# Refining a nanobody against an HPt domain-containing protein from Psychrosphaera

Target, the HPt domain-containing protein (possibly one domain of it): MKNTFCVDDLIMNFEGLPEVMLIDALESYCSEAQVYITELRSADLETSVRHAHSVKTMSKMVGARFMATICEEFEKTEGSGKVKKEHILAHWPEVKIEIETYVASLKY

Starting binder, a nanobody numbered sequentially along the chain shown: QVQLVETGGGLVQPGGSLRLSCTASGFNFNFAVWTWYRQAPGKQRELVAVISFTGRNTNYTDSVRGRFTISRDNTKNMVYLQMNSLKPEDTAVYYCNVVGLDSWGQGTQVTVSS

Co-folded model of the target and the binder:
Amino acid sequence: MKNTFCVDDLIMNFEGLPEVMLIDALESYCSEAQVYITELRSADLETSVRHAHSVKTMSKMVGARFMATICEEFEKTEGSGKVKKEHILAHWPEVKIEIETYVASLKY
Amino acid sequence: QVQLVETGGGLVQPGGSLRLSCTASGFNFNFAVWTWYRQAPGKQRELVAVISFTGRNTNYTDSVRGRFTISRDNTKNMVYLQMNSLKPEDTAVYYCNVVGLDSWGQGTQVTVSS
């Protein structure tokens, strides 16, 4: 599945709010989630679960459904289930590019 | 389970001030676009203020612009609404919320009475 970013969720979440709030949220997602993703590589389990929770919350706000789903599964099982932190790490570049592309389309 | 707790309401005279506070519990909101809404008896809940997760962008409904200020403390996961020059028309239950969240706290009552 190539498209894991759901624009309809984003639009619904920001309905009735100024567009500047939506654009700010998308740009901030790309920069802030990157920090958690970078730390996730070497974090211990407890920190990794907290980071997955944070990335899940950010992902739900902007409509990044698949990232939210895998972060939620990792958090819920505390890494003992089928989803491992490497799945989160591997998916991040794809969702970041999709969101950056969408933001660029809004500015032109 | 997410719980939103609003505090700081009360009874004040016209022209007075109040500061409302909002916290969330049940999980950690490290990153959120926060809102304040209000609901007077018999009225629909209306947006009062919104603040971006960085704090750089705010917006207000026209009736409170220049009198109310939304702010946030990212280190405490707290949001505030400073209400100055209060009017009887501001009487309502005030609720905080987060963009994308579909649950509400009990709110905090603000009563402005001469």

The structures here are computed models, and every outcome is a predicted change in binding, not a measured one.

## Trial 1: A32G and F53H

Together, A32G and F53H were predicted to stabilize the complex with the target by a large margin. The variant became the parent for the next trial. Position 32, in CDR1, had no lasting target contact before or after. In CDR2, Phe53 had packed against the target's Ser28 and Glu32; His53 kept both contacts, and its backbone added a hydrogen bond to the target's Asp24. A likely reason is that histidine, being more polar than phenylalanine, suits these polar neighbors better. The share owed to A32G cannot be separated.

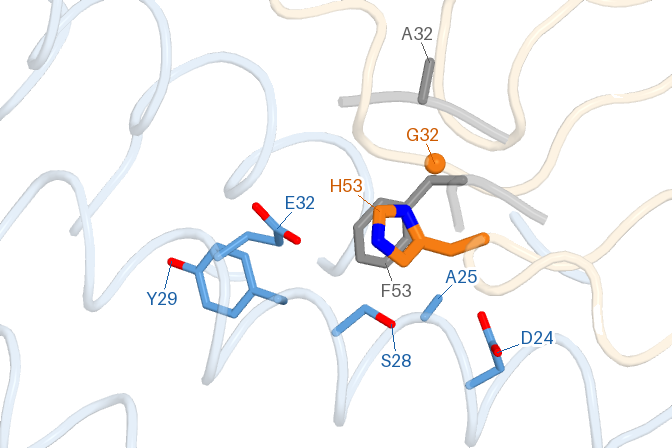
Close-up of F53H and A32G, with the old side chains gray, the new ones orange and the target's residues, including Asp24, Ser28 and Glu32, blue. The close-ups each come from a single predicted structure, whose polar contacts are dashed; the text counts only contacts that most of the models share.

## Trial 2: F27Q and T54P

With F27Q and T54P in place, the binder was likely looser than the parent, by a plain margin. Neither substitution was kept, as holds for any variant that falls behind. In CDR1, Phe27 had packed on the target's Thr57 and Met61. Gln27 hydrogen-bonded to His53 and Thr57 of the target but lost Met61. In CDR2, Thr54 had held the target's Asp24 through both its backbone and its side chain, and Pro54 held nothing steadily. Proline's missing backbone N-H and lack of a polar side chain may explain part of the loss.

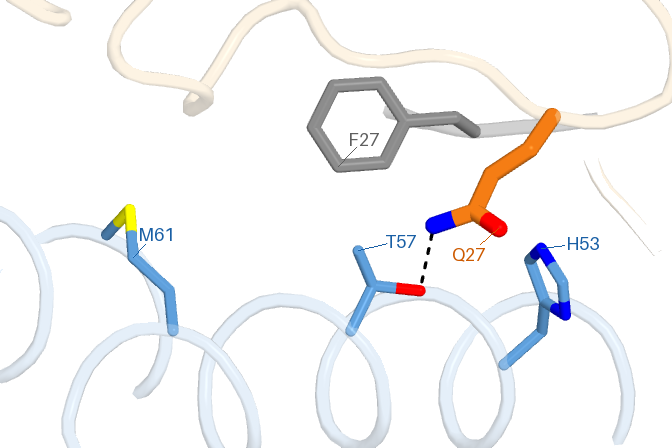
Close-up of F27Q beside the target's His53, Thr57 and Met61.

## Trial 3: F27L and F31I

Once F27L and F31I were made, the binder was predicted to grip the target far more loosely than the parent did, so the parent stayed. Both positions are in CDR1. Leu27 kept Thr57 of the target but lost Met61. Phe31 had touched six target residues, Ser28, Tyr29, Glu32, Met58, Met61 and Val62, and Ile31 kept only Met58. The smaller, non-aromatic side chains probably covered less of this surface, though the trial cannot say which substitution cost more.

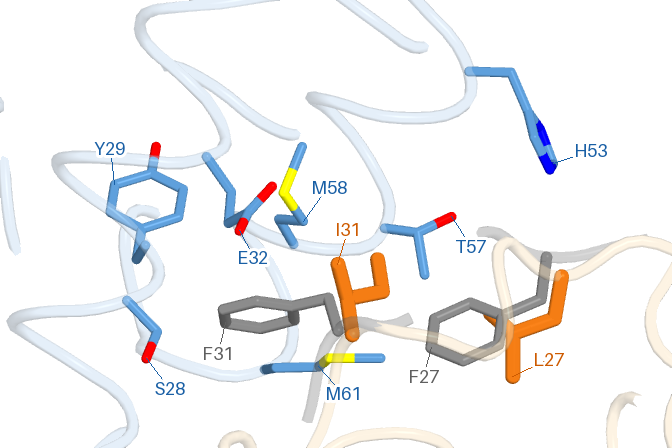
Close-up of F31I and F27L near the target's Tyr29, Thr57, Met58 and Met61.

## Trial 4: N28Y and V99S

The predicted outcome for N28Y with V99S, taking the parent as the point of comparison, was a plain loss. The parent was retained. In CDR1, Asn28 had hydrogen-bonded to the target's Tyr36, while Tyr28 only grazed the target's His53. In CDR3, Val99 had packed on the target's Asn13 and Phe14, and Ser99 kept only Phe14. Serine is smaller and more polar than valine, which probably weakened the contact with that aromatic ring.

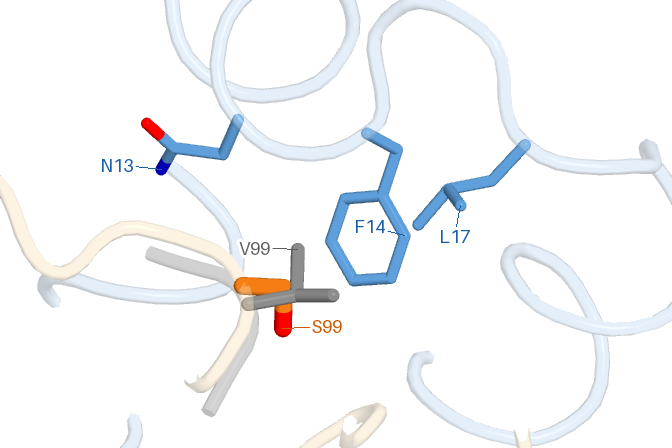
Close-up of V99S near the target's Asn13, Phe14 and Leu17.

## Trial 5: S52R and T54R

Introducing S52R and T54R gave a large predicted decline in binding, and the parent carried on. Both positions are in CDR2, facing the target's Asp24: Ser52 packed on it, and Thr54 hydrogen-bonded to it. Arginine's positive charge might seem a natural partner for aspartate, yet the model gave no reliable placement for either new side chain. One possible reason is size, since two long side chains replaced two small ones.

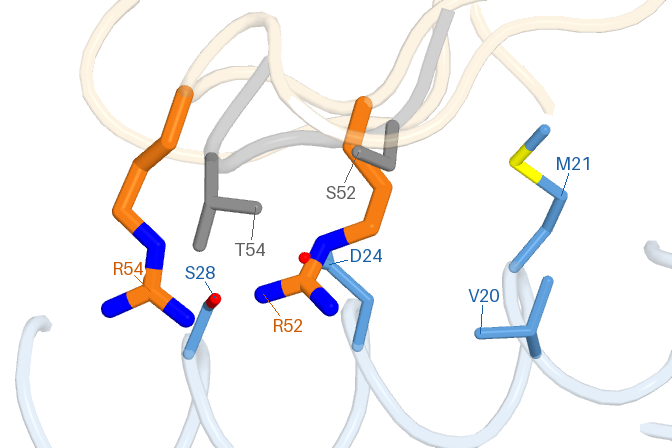
Close-up of T54R and S52R laid onto the earlier design's pose, near the target's Met21, Asp24 and Ser28.

## Trial 6: V33F and V98L

The pair V33F and V98L was predicted to destabilize the complex with the target strongly, leaving the parent in place. In CDR1, Val33 had packed on the target's Phe14 and Met21; Phe33 kept both and also reached Asp24, Ala25 and Met61. In CDR3, Val98 had packed on Met61, while Leu98 merely brushed Thr57. Elsewhere, His53 lost its backbone hydrogen bond to Asp24. More contacts at position 33 therefore did not mean better predicted binding, perhaps because the larger ring disturbed its surroundings.

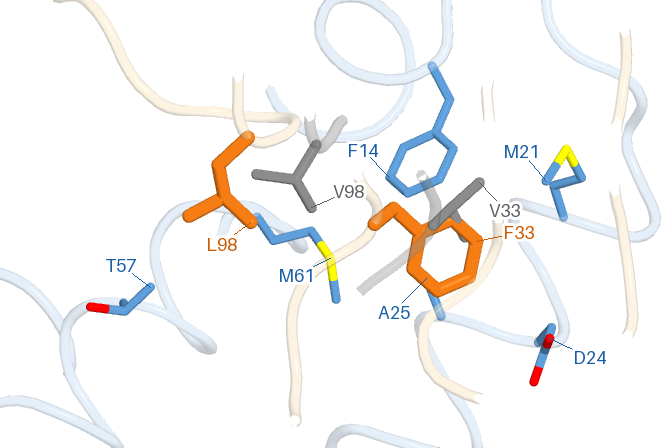
Close-up of V33F and V98L near the target's Phe14, Met21, Asp24 and Met61.

## Trial 7: F27Y and S52I

With F27Y and S52I, the binder was likely looser than the parent, a plain step down, and the parent was kept. Tyr27 held on to the target's Thr57 but not Met61. Ile52 still packed on Asp24 and added Ala25. The binder's Arg56 formed a salt bridge with Asp24, but the backbone hydrogen bonds from His53 and Thr54 to that same residue disappeared. A greasy isoleucine beside a charged aspartate is a poor match in polarity, which may have contributed.

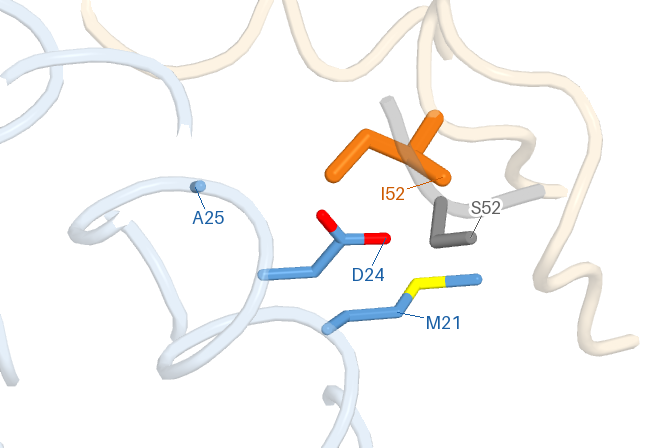
Close-up of S52I near the target's Met21, Asp24 and Ala25.

## Trial 8: F31W and V99I

Once F31W and V99I were made, the binder was expected to hold the target far more loosely than the parent did. The parent did not change. Trp31 kept most of what Phe31 had touched, losing only Val62 of the target. Ile99 kept Asn13 and Phe14 and added Leu17 and Met61. The losses lay nearby: Val33 let go of Met21, Ser52 of Asp24, and His53 dropped its backbone hydrogen bond to Asp24. The extra bulk at one or both positions may have shifted these neighbors.

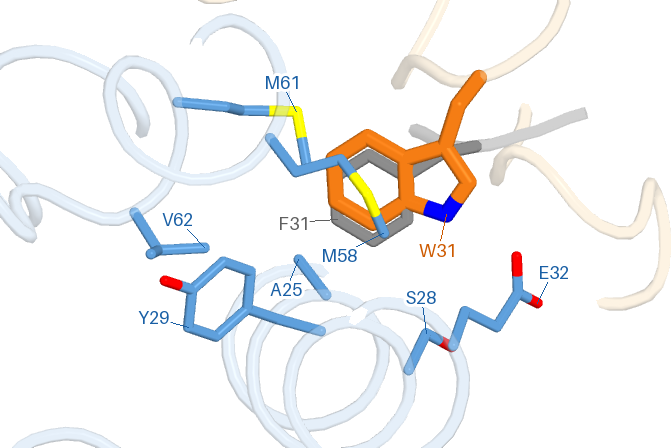
Close-up of F31W near the target's Ser28, Tyr29, Glu32, Met58 and Met61.

## Trial 9: F27Y and F31Y

The predicted outcome for F27Y with F31Y, measured against the parent, was a loss of plain size, so neither was carried forward. Tyr27 again kept the target's Thr57 without Met61. Tyr31 kept Ser28, Tyr29, Met58 and Met61, lost Glu32 and Val62, and its side chain gained a hydrogen bond to the backbone of Ala25. The added hydroxyl groups make both rings more polar, which may suit the mostly hydrophobic part of this surface less well.

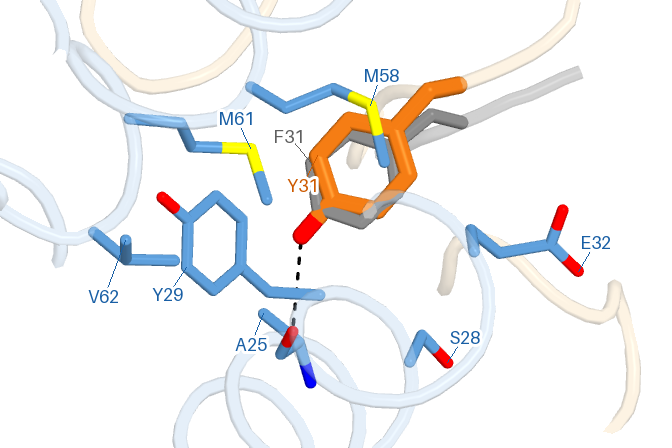
Close-up of F31Y near the target's Ala25, Tyr29, Glu32, Met58 and Val62.

## Trial 10: V33D and I51P

Introducing V33D and I51P brought a large predicted decline in binding; the parent remained. Val33 had packed on the target's Phe14 and Met21, and Ile51, in CDR2, had only marginal contact with Met21. The model could not place either replacement with confidence. A charged aspartate is a poor fit for the hydrophobic neighbors of position 33, though proline's rigidity at position 51 may also have mattered.

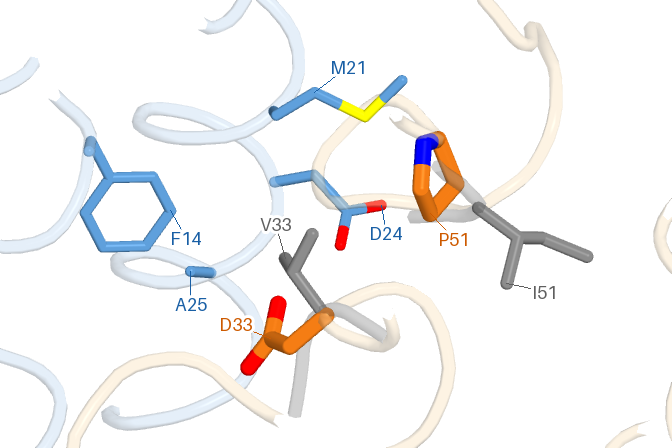
Close-up of V33D and I51P laid onto the earlier design's pose, near the target's Phe14, Met21 and Asp24.

## Trial 11: F31D and S52D

F31D and S52D together were predicted to destabilize the complex with the target by a wide margin, and the parent stood. Phe31 had covered its broad, largely hydrophobic patch, and Ser52 had packed on the target's Asp24. Neither aspartate settled into a trustworthy position. Charge offers a likely reason: both substitutions placed a negative group close to acidic target residues, Glu32 at one site and Asp24 at the other.

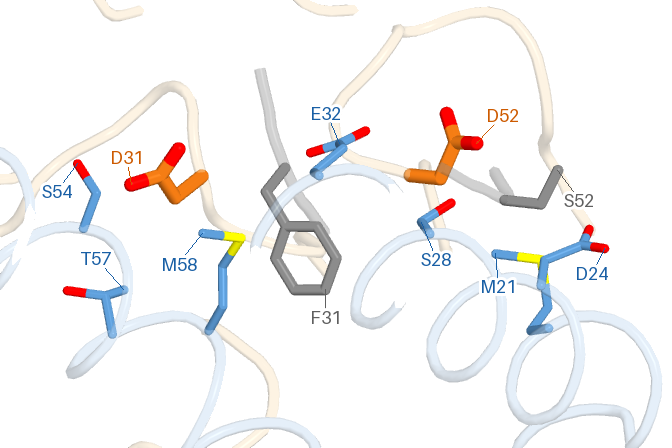
Close-up of F31D and S52D near the target's Asp24, Ser28, Glu32 and Met58.

## Trial 12: F31Y and V50Y

With F31Y and V50Y, the binder was likely looser than the parent, by a plain margin, and the parent was unchanged. Tyr31 kept every target contact of Phe31 except Glu32. In CDR2, Val50 had packed on the target's Met21, and Tyr50 added Leu17 and Pro18. Around them, Val33 lost Phe14, His53 lost Glu32, and Thr54 lost its backbone hydrogen bond to Asp24. The bulkier Tyr50 may have gained its own contacts at its neighbors' expense.

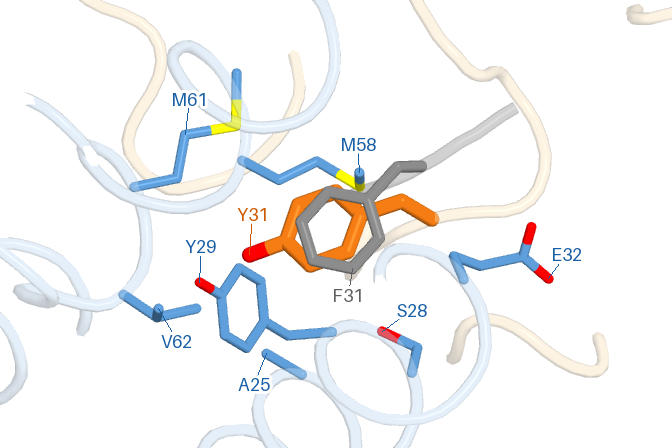
Close-up of F31Y near the target's Ser28, Tyr29, Glu32, Met58 and Met61.

## Trial 13: N28T and H53F

Once N28T and H53F were made, the binder was predicted to grip the target much more loosely than the parent did, and the parent was retained. H53F restored the starting residue. Phe53 packed on the target's Ser28, Glu32 and Met61 but lost the backbone hydrogen bond to Asp24. Thr28 lost the hydrogen bond to Tyr36. The whole binder also shifted, and Phe31 gave up Ser28, Tyr29 and Met61. The result agrees with the first trial's hint that the more polar histidine suits position 53, but N28T clouds it.

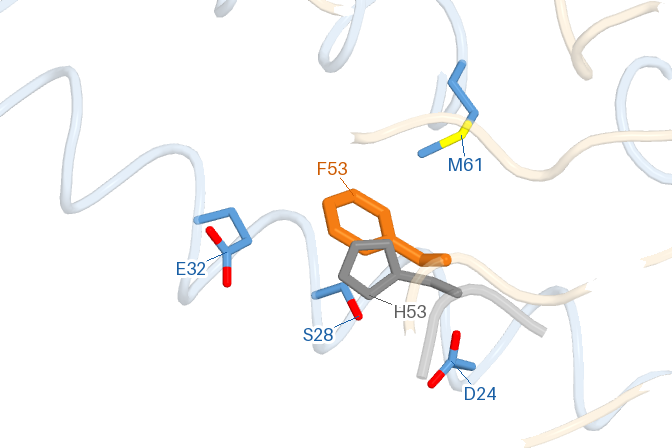
Close-up of H53F near the target's Asp24, Ser28, Glu32 and Met61.

## Trial 14: V33A and N59G

The predicted outcome for V33A with N59G, relative to the parent, was a plain loss. Neither entered the parent. Ala33 barely reached the target's Phe14 and no longer packed on Met21. At the end of CDR2, Asn59 had packed on Pro18, while Gly59 had only slight contact with Met21. Both substitutions removed side-chain bulk, which probably left the surface less well covered.

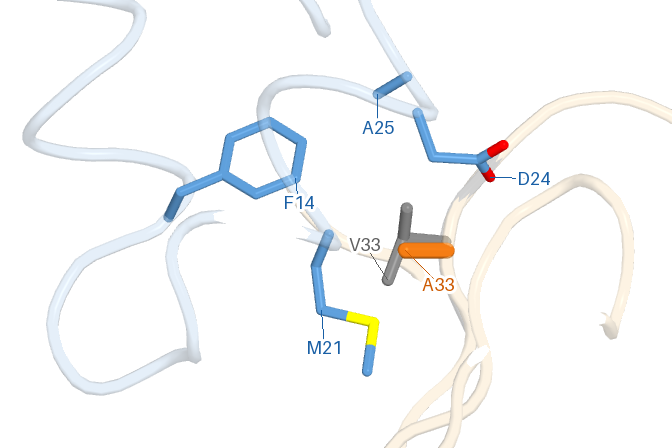
Close-up of V33A near the target's Phe14, Met21 and Ala25.

## Trial 15: F31V and V98M

Introducing F31V and V98M gave a large predicted decline in binding, and the parent was not replaced. Val31 kept only Glu32 and Met58 of the six target residues Phe31 had touched. Met98 packed on Thr57 instead of Met61. The backbone hydrogen bonds from His53 and Thr54 to Asp24 were also lost. Valine is too small to cover what the phenylalanine ring did, a likely part of the loss.

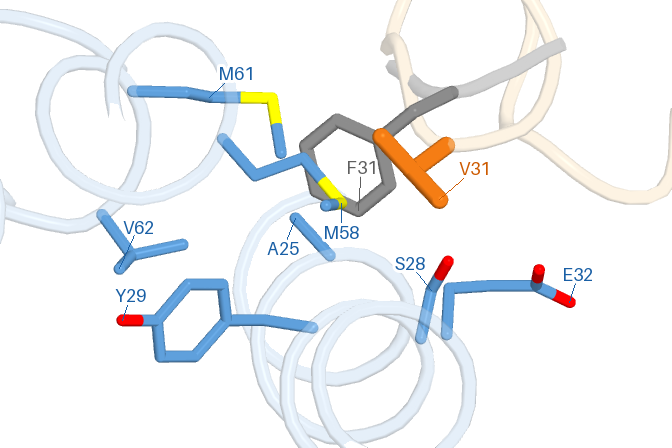
Close-up of F31V near the target's Ser28, Tyr29, Glu32, Met58 and Met61.

## Trial 16: T54Q and T58L

T54Q and T58L were predicted to destabilize the complex with the target, a plain loss that left the parent as it was. Gln54 made no lasting contact, so both hydrogen bonds to the target's Asp24 were gone. Position 58, also in CDR2, only skimmed Met21 before and after. Glutamine is polar too, so polarity alone does not preserve this contact; its greater length may be the problem.

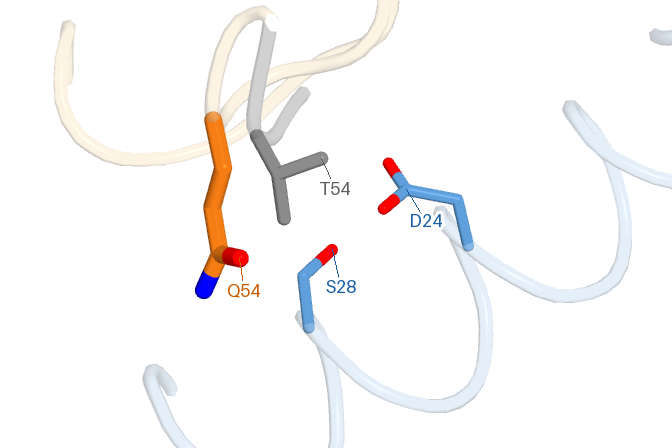
Close-up of T54Q near the target's Asp24 and Ser28.

## Trial 17: F31M and T54I

With F31M and T54I, the binder was likely far looser than the parent, which was kept. Met31 packed on only Tyr29 and Met58 of the target. Ile54 scarcely met Asp24 and made neither of threonine's hydrogen bonds. Isoleucine has no polar side-chain group to offer an aspartate, and methionine lacks the aromatic ring; either could have contributed.

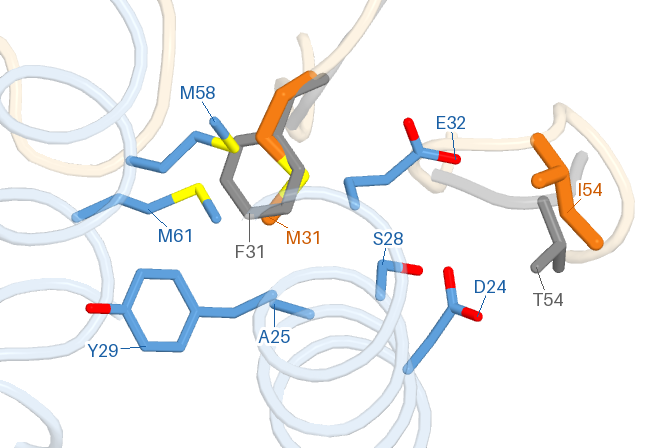
Close-up of F31M and T54I near the target's Asp24, Tyr29, Glu32 and Met58.

## Trial 18: N30S and N57D

Once N30S and N57D were made, the binder was predicted to grip the target more tightly than the parent did, a plain gain, and both substitutions were carried forward. Ser30, in CDR1, made no steady target contact, just like Asn30. Asp57, in CDR2, packed on the target's Val20 and Met21 exactly as Asn57 had. The contacts therefore do not explain the gain, nor show which substitution produced it.

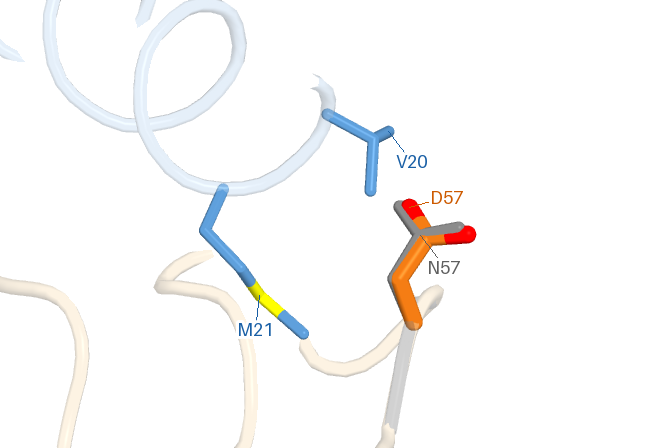
Close-up of N57D near the target's Val20 and Met21.

## The best design

The best design by prediction carries A32G, F53H, N30S and N57D, and it was ranked far better than the start.

Final binder: QVQLVETGGGLVQPGGSLRLSCTASGFNFSFGVWTWYRQAPGKQRELVAVISHTGRDTNYTDSVRGRFTISRDNTKNMVYLQMNSLKPEDTAVYYCNVVGLDSWGQGTQVTVSS

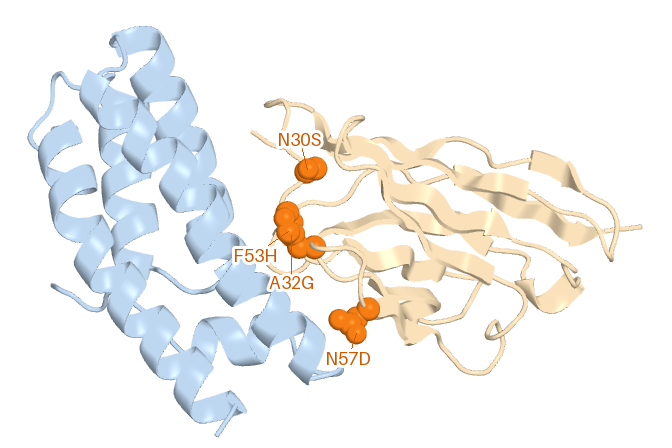
The whole final complex, with the target pale blue, the binder pale orange and the side chains that differ from the start shown as orange spheres.

## What this target wants from a binder

The predictions favor a hydrophobic CDR1. Phenylalanine at position 31 spans the target's Ser28, Tyr29, Glu32, Met58 and Met61. Every replacement tried, whether aliphatic, acidic or another aromatic, came with a predicted loss, smaller with tyrosine than with the rest. Phenylalanine at 27 also outranked its alternatives, and valine at 33 outranked smaller, larger and charged ones. Asparagine at 28 is worth keeping for its link to Tyr36. All these substitutions came in pairs, so each lesson is a leaning, not proof.

CDR2 should meet the target's Asp24 with small, polar residues: serine at 52 and threonine at 54. Arginine at both positions did badly, so a positive charge was no shortcut. Histidine is favored at 53, where phenylalanine trailed it in both directions of exchange. Aspartate at 57 arrived with a gain, but one shared with N30S and unexplained by contacts. Valine at 50 and asparagine at 59 complete the contact with Leu17, Pro18 and Met21.

In CDR3, valines at 98 and 99 meet Met61, Asn13 and Phe14, and the larger or more polar replacements tried there fared worse in their pairs.

What to avoid, then, is acidic residues at 31, 33 and 52, proline at 51 and 54, and extra bulk added merely to collect contacts. Several variants touched more of the target at the altered position and were still predicted to bind less well, often as neighboring contacts to Asp24 or Met21 fell away.